The target was a HutD-family protein. Its binding site combined an exposed strand edge with a neighbouring short helix and several loops.

Target sequence: MNLHLFPKENSKASVWSGGLTYEYLIHPKTAHYADRDFAFRISSATIEKVPSEFTQFKGYYRYLVMLDNDLHIDLNKEKKVYEKYEIMEFNSDDEVTSYTKGIDFNWMVSEKISHHKLKIANSNQNCNAQIVILFSLDTTVIKINEKPYDLKPYDLLVIENQKKENILLHFSNECLYGILDF

Starting minibinder, 94 residues: MLKLVYNIEVEEVREYVERIRNAKTVRTALYTAKALVGYILSKKGYPNVEIKEVSLEWDDENGLLIIRAIFYIIDPKNPDAPNELHSATIKVKL

Computed backbone of the complex, before any changes:
Amino acid sequence: MNLHLFPKENSKASVWSGGLTYEYLIHPKTAHYADRDFAFRISSATIEKVPSEFTQFKGYYRYLVMLDNDLHIDLNKEKKVYEKYEIMEFNSDDEVTSYTKGIDFNWMVSEKISHHKLKIANSNQNCNAQIVILFSLDTTVIKINEKPYDLKPYDLLVIENQKKENILLHFSNECLYGILDF
Amino acid sequence: MLKLVYNIEVEEVREYVERIRNAKTVRTALYTAKALVGYILSKKGYPNVEIKEVSLEWDDENGLLIIRAIFYIIDPKNPDAPNELHSATIKVKL
């Protein structure tokens, strides 16, 4: 079981039509967003102008969570509103237009991967997933099999668990908690 | 879907590269890289594009500036049609 810390300040920046994107992790490490050859990607983006149309492309499932604002959108021409920290799930080829500015968390997962889920966790969790994603929403101590790890706001901690060992998680504060099996 | 790769000598784009190198912010560097992408795509036969995202990377080991972009090709006869996303990688030999 291997743990990888991705602090907010170490993310790679790109510019998209609505603002900046900060890539925390792309898997495999040799993949590139532009080539669409990744299994999953974790990023945070700014929406700095409205309306902003999200980029559409095929082959990915998406989780999006606003970190600092509600989200008012058209999703395939239907109006939707998500609250701050509410998880929006959609497909990468959906037509999405944002009418609110803010900062988001994004998790993109290849459609070839059938087992994945994101939720907000603030109590004990038990899993044996091959990939565990822990994104802090505020200063948090996460105990992983009784060992404590300190996270600053918007840090990413990823657990690689190829042997599918049991993982016991305790959160001192709310986190985005994702699981994935290849 | 197009996946384009262009190998460019720095002499062809020297002013862009110098502006990227001397940029005071990441935002300025990225917007300059976006402009370079538009310039190259136009010269390579794609003058009507909407660039959706641009990243850049300095590969010091190989002496390259690598710029990656995704874009739509805009058909002026049907500007509201759903677009197919294409990609370009521009490798500038420094």

The binder's second strand paired with the backbone of target V15 and S17, while its second helix covered target A13 to V15 and L20. Its third strand and nearby loops met a second patch, formed by target H32 to R36 and T55 to F57. All structures and binding outcomes described here were computed predictions, and none was measured.

## Mutant 1: V26->E

With V26->E, the modelled interface deteriorated sharply from the starting design, which remained the incumbent. The valine, in the binder's second helix, had only grazed target A13. The glutamate held no steady contact and the binder adopted a different pose, possibly because a charge was poorly tolerated beside that small nonpolar residue.

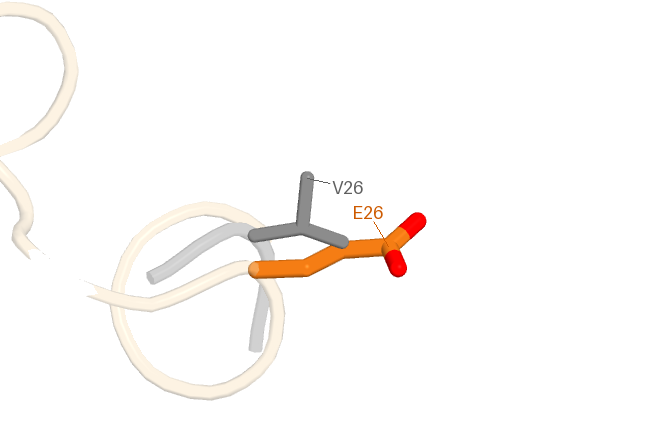
V26->E, with the old binder laid onto the new pose, the old side chain gray and the new one orange; target residues, blue in close-ups, were too distant to draw. In every panel, a dashed line is a polar contact in that particular model; the text counts only contacts that most of the models share.

## Mutant 2: L85->D

L85->D caused a large deterioration in the modelled interface. This loop leucine had rested against target T55 and F57, and with aspartate the binder could no longer be placed reliably. A short, charged side chain was probably a poor partner for the phenyl ring.

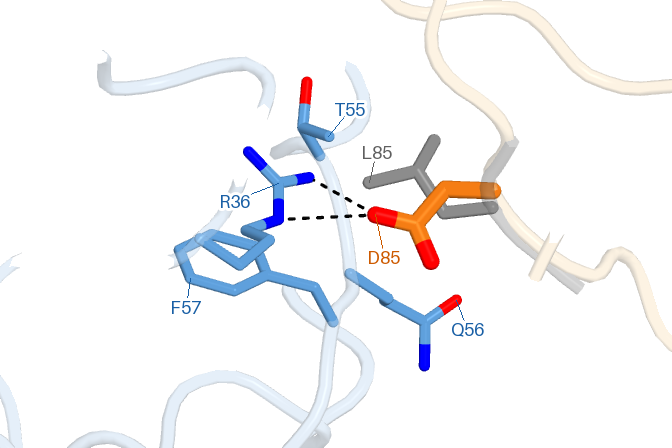
L85->D beside target R36, T55, Q56 and F57.

## Mutant 3: S55->R

The modelled interface deteriorated severely with S55->R. The serine, on the binder's second strand, had made slight contact with target A13 and S14, whereas the mutant had no dependable pose. Arginine may have been too bulky for a position so near the paired strands.

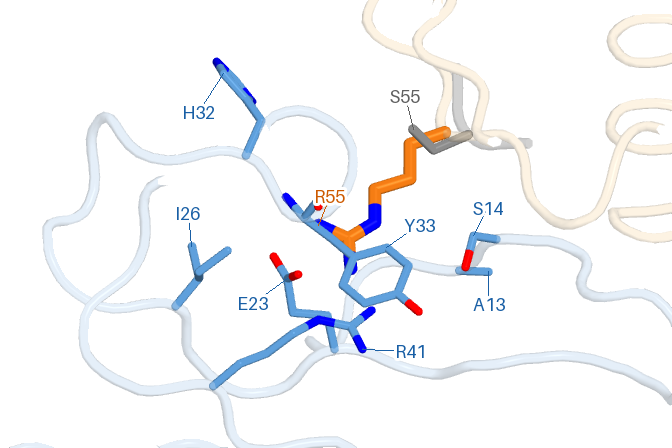
S55->R laid onto the earlier design's pose, with target residues including A13, S14, Y33 and R41.

## Mutant 4: K3->D + I70->M

K3->D + I70->M improved the modelled interface, and this mutant became the incumbent. On the binder's first strand, aspartate gave up the lysine's hydrogen bond to the backbone of target D35. On the third, methionine kept the packing against target Y33 and A34 and also reached R36 and F57. Binder K52 gained a hydrogen bond to target S17 as well. A flexible nonpolar chain plausibly suited the aromatic patch, although neither mutation could be credited alone.

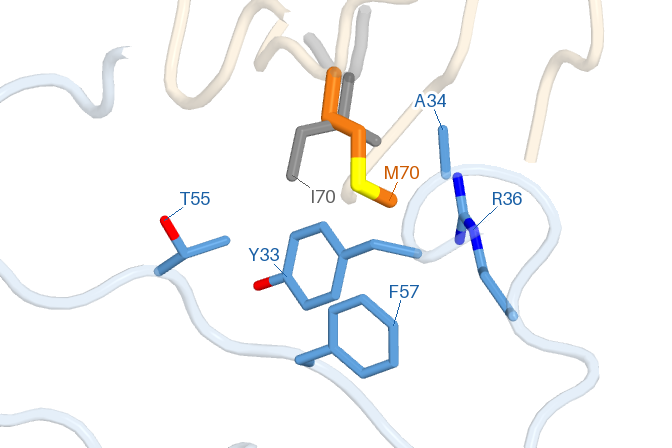
I70->M among target Y33, A34, R36, T55 and F57.

## Mutant 5: L85->W + H86->V

Under L85->W + H86->V, the modelled interface deteriorated greatly. In the incumbent, binder L85 touched target R36, T55 and F57, and its backbone hydrogen-bonded to R36. Tryptophan lost that bond and the T55 contact, while valine, on the fourth strand, lost the histidine's faint contact with R36. The large indole may have displaced the loop, but the two effects were not separated.

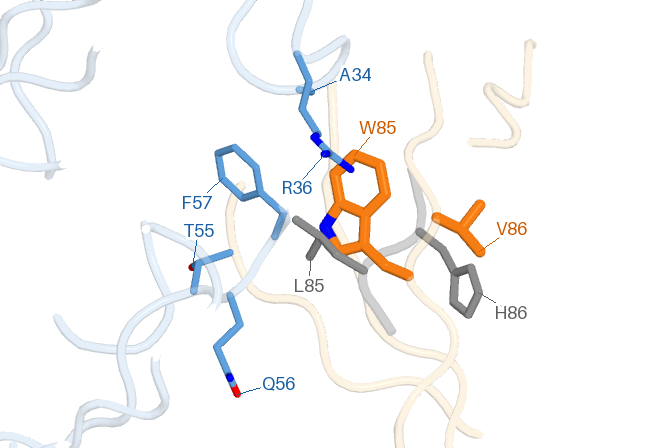
L85->W + H86->V with target A34, R36, T55, Q56 and F57.

## Mutant 6: K34->L

The modelled interface improved with K34->L, which was carried forward. The lysine, in the binder's second helix, had sat near the like charge of target K49. Leucine only brushed target V15, and binder V54 stopped packing against that residue, so relief of repulsion seemed a likelier cause than added burial.

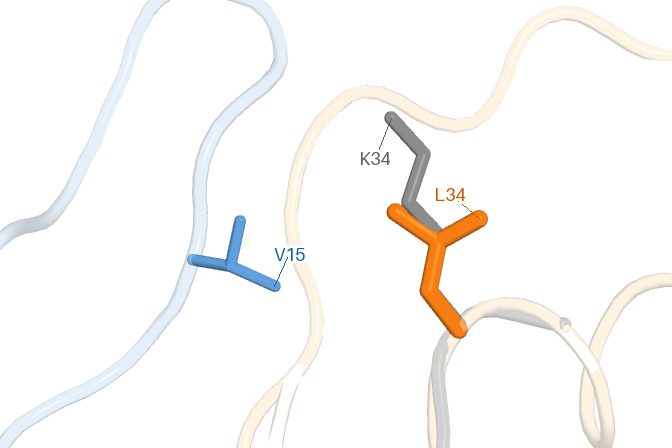
K34->L next to target V15.

## Mutant 7: E57->W

E57->W left the modelled interface essentially unchanged and was not kept. The second-strand glutamate had skimmed target K12 and H32, and tryptophan found no lasting partner. Binder L34 and V54 gained packing against target V15, while binder R68 traded its hydrogen bond to target H32 for a salt bridge with D35, all without net benefit.

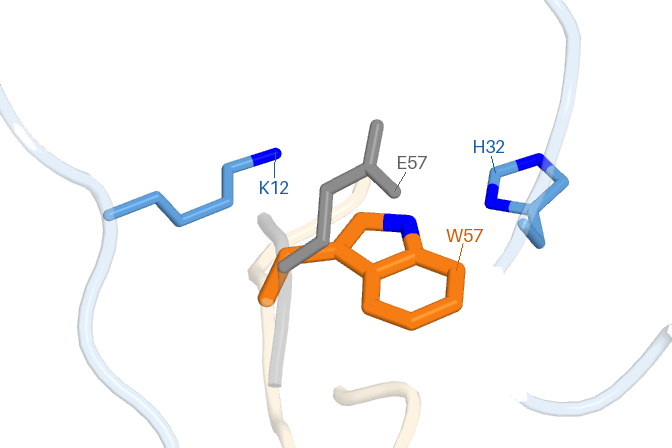
E57->W near target K12 and H32.

## Mutant 8: D3->T

D3->T made no appreciable difference to the modelled interface, so the incumbent stood. Threonine removed a negative charge from the binder's first strand near target D35 but formed no stable contact of its own. That repulsion apparently cost little.

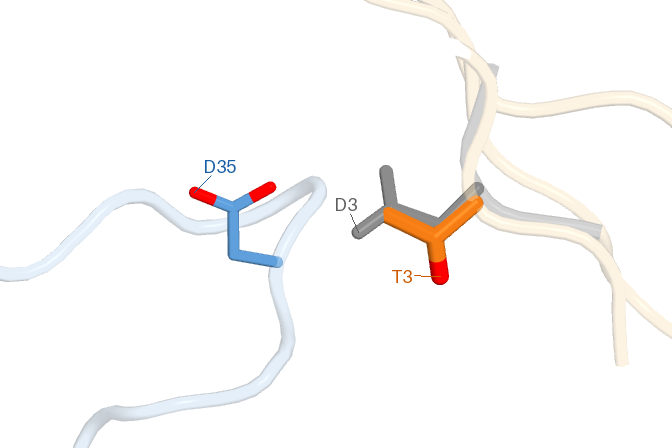
D3->T alongside target D35.

## Mutant 9: M1->E

M1->E improved the modelled interface and was retained. The binder's N-terminal methionine had lain against target R36, whereas the glutamate showed no persistent contact here. Binder D3 also ceased to sit close to target D35. An acid near arginine was chemically reasonable, but these contacts did not clearly explain the gain.

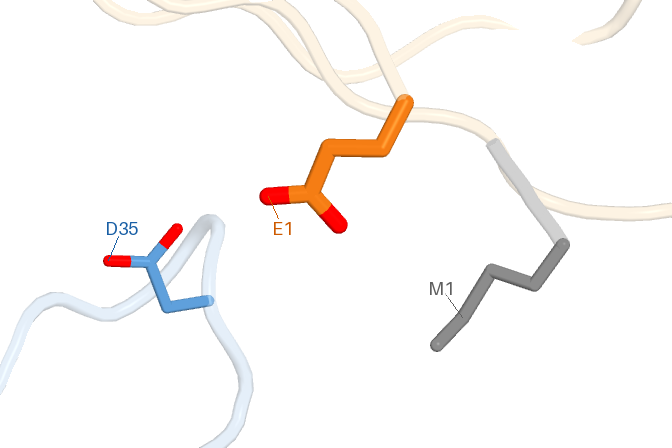
M1->E with target D35, the old binder laid onto the new pose.

## Mutant 10: D3->K + V26->M

An improvement in the modelled interface followed D3->K + V26->M, giving a new incumbent. Lysine restored the hydrogen bond to the backbone of target D35 and put a complementary charge near that acid. Methionine, like valine before it, made only glancing contact with target A13. The restored bond was the more visible change, though a contribution from methionine could not be excluded.

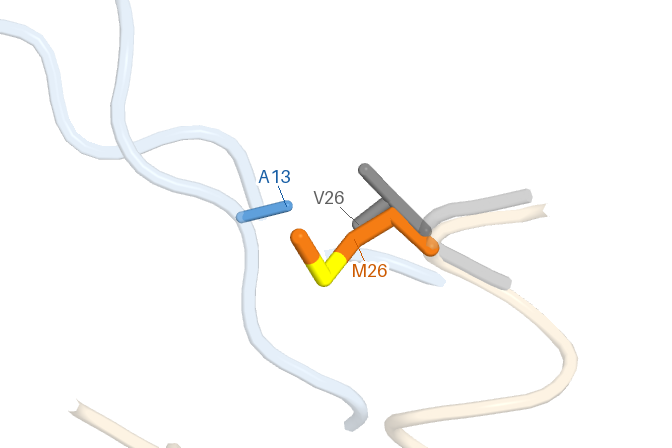
V26->M beside target A13.

## Mutant 11: K52->W

The modelled interface deteriorated steeply with K52->W. On the binder's second strand, tryptophan preserved the backbone pairing with target S17 and added a hydrogen bond to target T55. However, it lost the lysine's hydrogen bonds to S17 and to the backbone of target E53. Binder E53 also lost its salt bridge with target R41, and binder Y72 its bond to the backbone of target Q56. The rigid ring probably disturbed a polar network that suited the slender lysine.

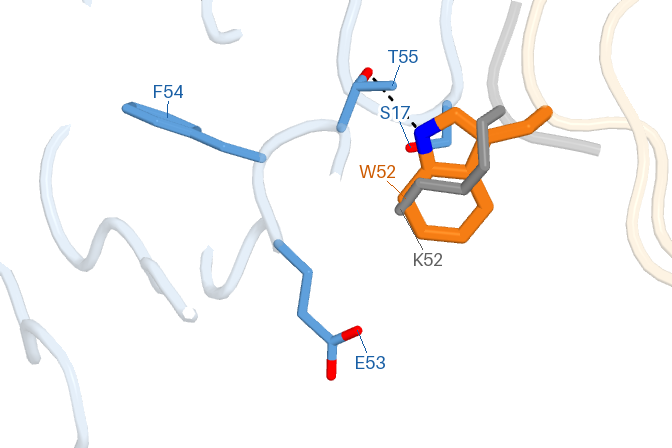
K52->W among target S17, E53, F54 and T55.

## Mutant 12: R27->D

R27->D made the modelled interface deteriorate. Both side chains reached from the binder's second helix to target L20, but only arginine formed a salt bridge with target E48. Reversing the charge removed that attraction, which most likely accounted for the loss.

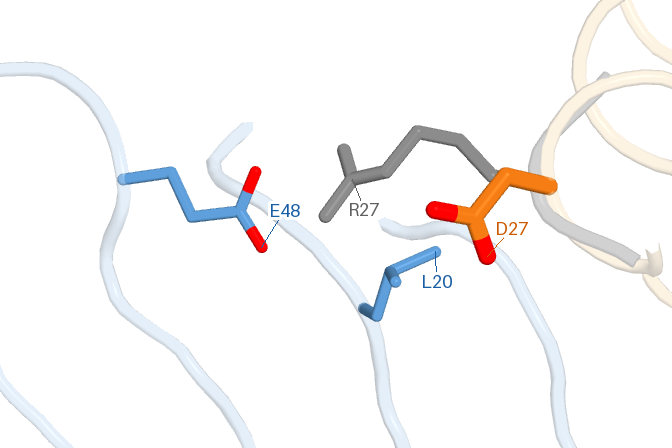
R27->D with target L20 and E48.

## Mutant 13: E1->Y + M70->I

With E1->Y + M70->I, the modelled interface deteriorated. By this stage the incumbent's E1 formed a salt bridge with target R36, which tyrosine replaced with simple packing. Isoleucine still met target Y33 and A34 and added F57. The lost charge pair was a plausible cause, and a preference for methionine would also fit mutant 4, but neither was isolated here.

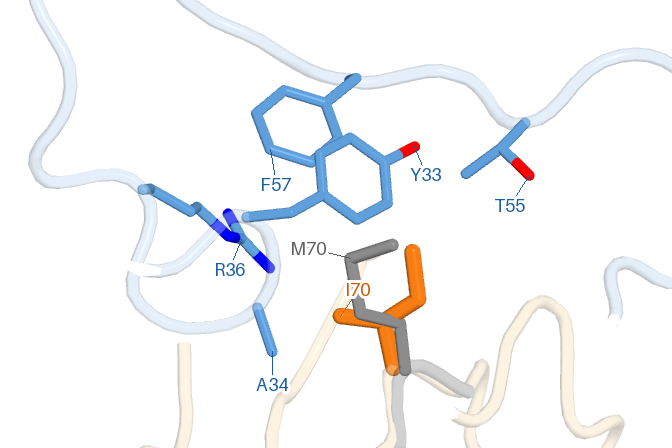
M70->I amid target Y33, A34, R36, T55 and F57.

## Mutant 14: E1->D + L30->Y

E1->D + L30->Y brought a major deterioration of the modelled interface. Aspartate maintained the salt bridge with target R36. In the binder's second helix, tyrosine kept the leucine's contacts with target A13, S14 and V15 and added a hydrogen bond to the A13 backbone, while binder M26 settled against target A13 and L20. These gains did not explain the outcome, although the larger ring may have strained the fit of the helix.

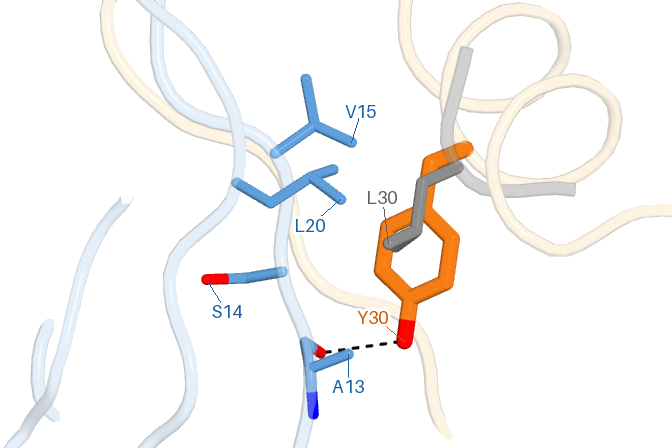
L30->Y against target A13, S14, V15 and L20.

## Mutant 15: V54->A

The modelled interface held about level with V54->A, and the incumbent was kept. Alanine preserved the second strand's backbone hydrogen bond with target V15. Binder E53 shifted from target S14 and R41 to T55 at no evident cost, suggesting that its salt bridge with R41 was replaceable.

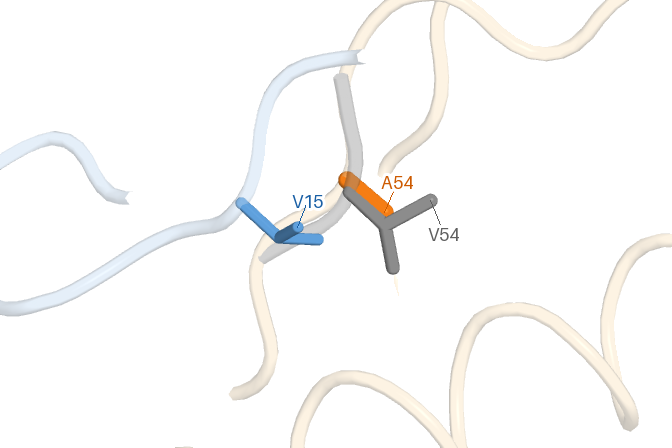
V54->A opposite target V15.

## Mutant 16: L30->M

After L30->M, the modelled interface deteriorated. Methionine covered target S14 and V15 but lost A13, which binder M26 picked up. Farther away, the backbone of binder L85 lost its hydrogen bond to target R36. Branched leucine seemed to fit this stretch of strand better than the longer alternatives.

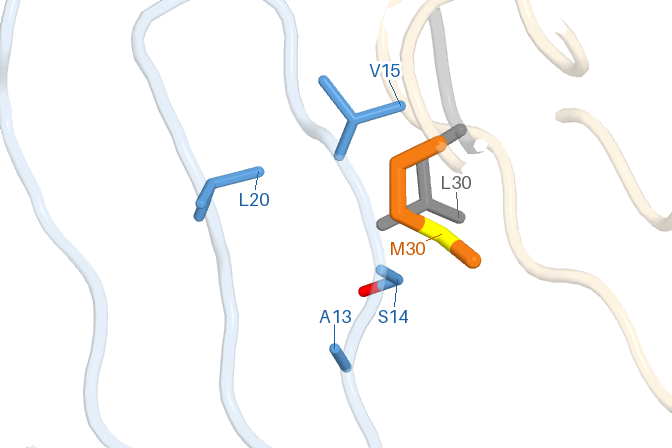
L30->M beside target A13, S14, V15 and L20.

## Mutant 17: V54->I

V54->I led to a deterioration in the modelled interface. Isoleucine kept the backbone pairing with target V15 and added side-chain contact there, but binder E53 lost its packing against target S14, and binder L85 its backbone bond to target R36. Since alanine had been tolerated, the extra bulk may have nudged the binder out of position.

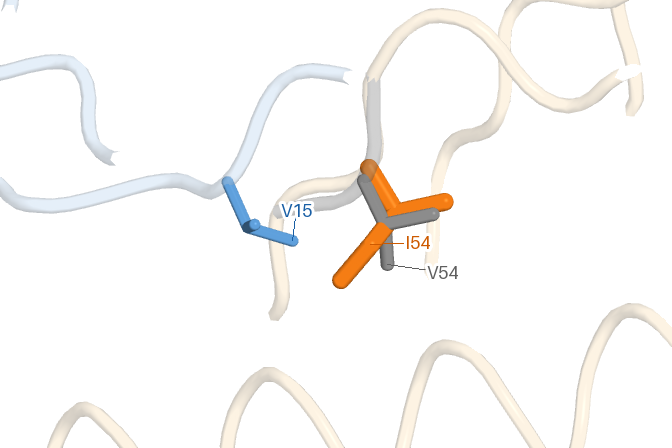
V54->I across from target V15.

## Mutant 18: L85->D

Made in the current incumbent, L85->D again caused the modelled interface to deteriorate sharply. Aspartate formed a salt bridge with target R36 but gave up the backbone bond to it and the packing against target T55 and F57. Binder K52 also lost side-chain hydrogen bonds. Although binder M70 moved onto T55 and F57, neither this nor the new charge pair appeared to replace leucine's nonpolar fit.

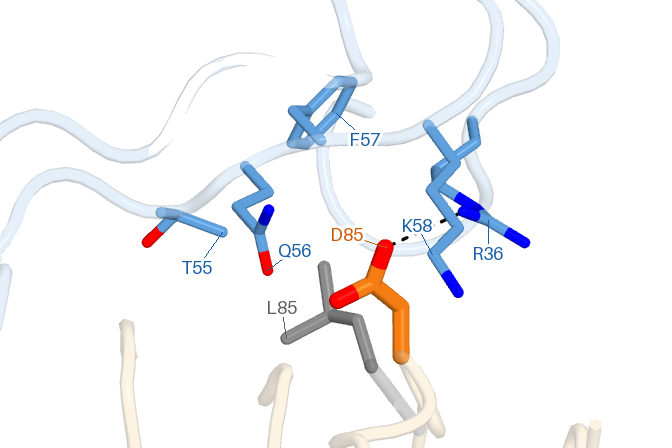
L85->D with target R36, T55, Q56, F57 and K58.

## The resulting design

The best design overall was mutant 10, whose modelled interface was confidently predicted and greatly improved over the start. It carried M1->E + V26->M + K34->L + I70->M, with position 3 back at its original lysine.

Final sequence: ELKLVYNIEVEEVREYVERIRNAKTMRTALYTALALVGYILSKKGYPNVEIKEVSLEWDDENGLLIIRAMFYIIDPKNPDAPNELHSATIKVKL

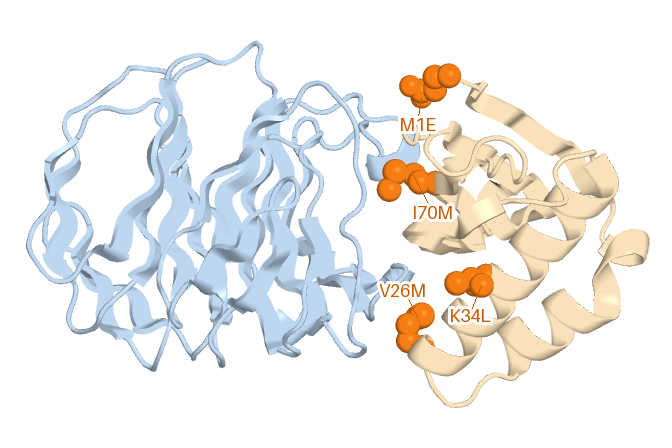
The whole final complex, with the target pale blue, the binder pale orange and the side chains that differ from the start as orange spheres.

## What the predictions favored

The predictions favored a binder strand paired with target V15 and S17 through positions 54 and 52. Lysine suited position 52, where it supplied further hydrogen bonds, while position 54 accepted valine or alanine. Binder leucines supported the pairing on either side, L30 over target A13 to V15 and L85 against target R36, T55 and F57. Methionine at binder position 70, against target Y33 and A34, belonged to the better design in both comparisons but was never changed alone.

Around this core, predicted binding benefited from complementary charge: binder R27 facing target E48, binder E1 near target R36, and a neutral residue at binder position 34, where lysine had approached target K49. Binder K3 near target D35 probably helped too. Binder Y31, R68 and Y72 contacted target V15, H32 and Q56 respectively, but went untested.

The predictions argued against acids at binder positions 26, 27 and 85, and against bulkier side chains at 52, 54 and 55. The same caution probably applied to aromatic rings at 30 and 85, which were tried only alongside other mutations. Added contacts at a mutated position often came with losses elsewhere, so the favored side chains were those that left the surrounding interface intact.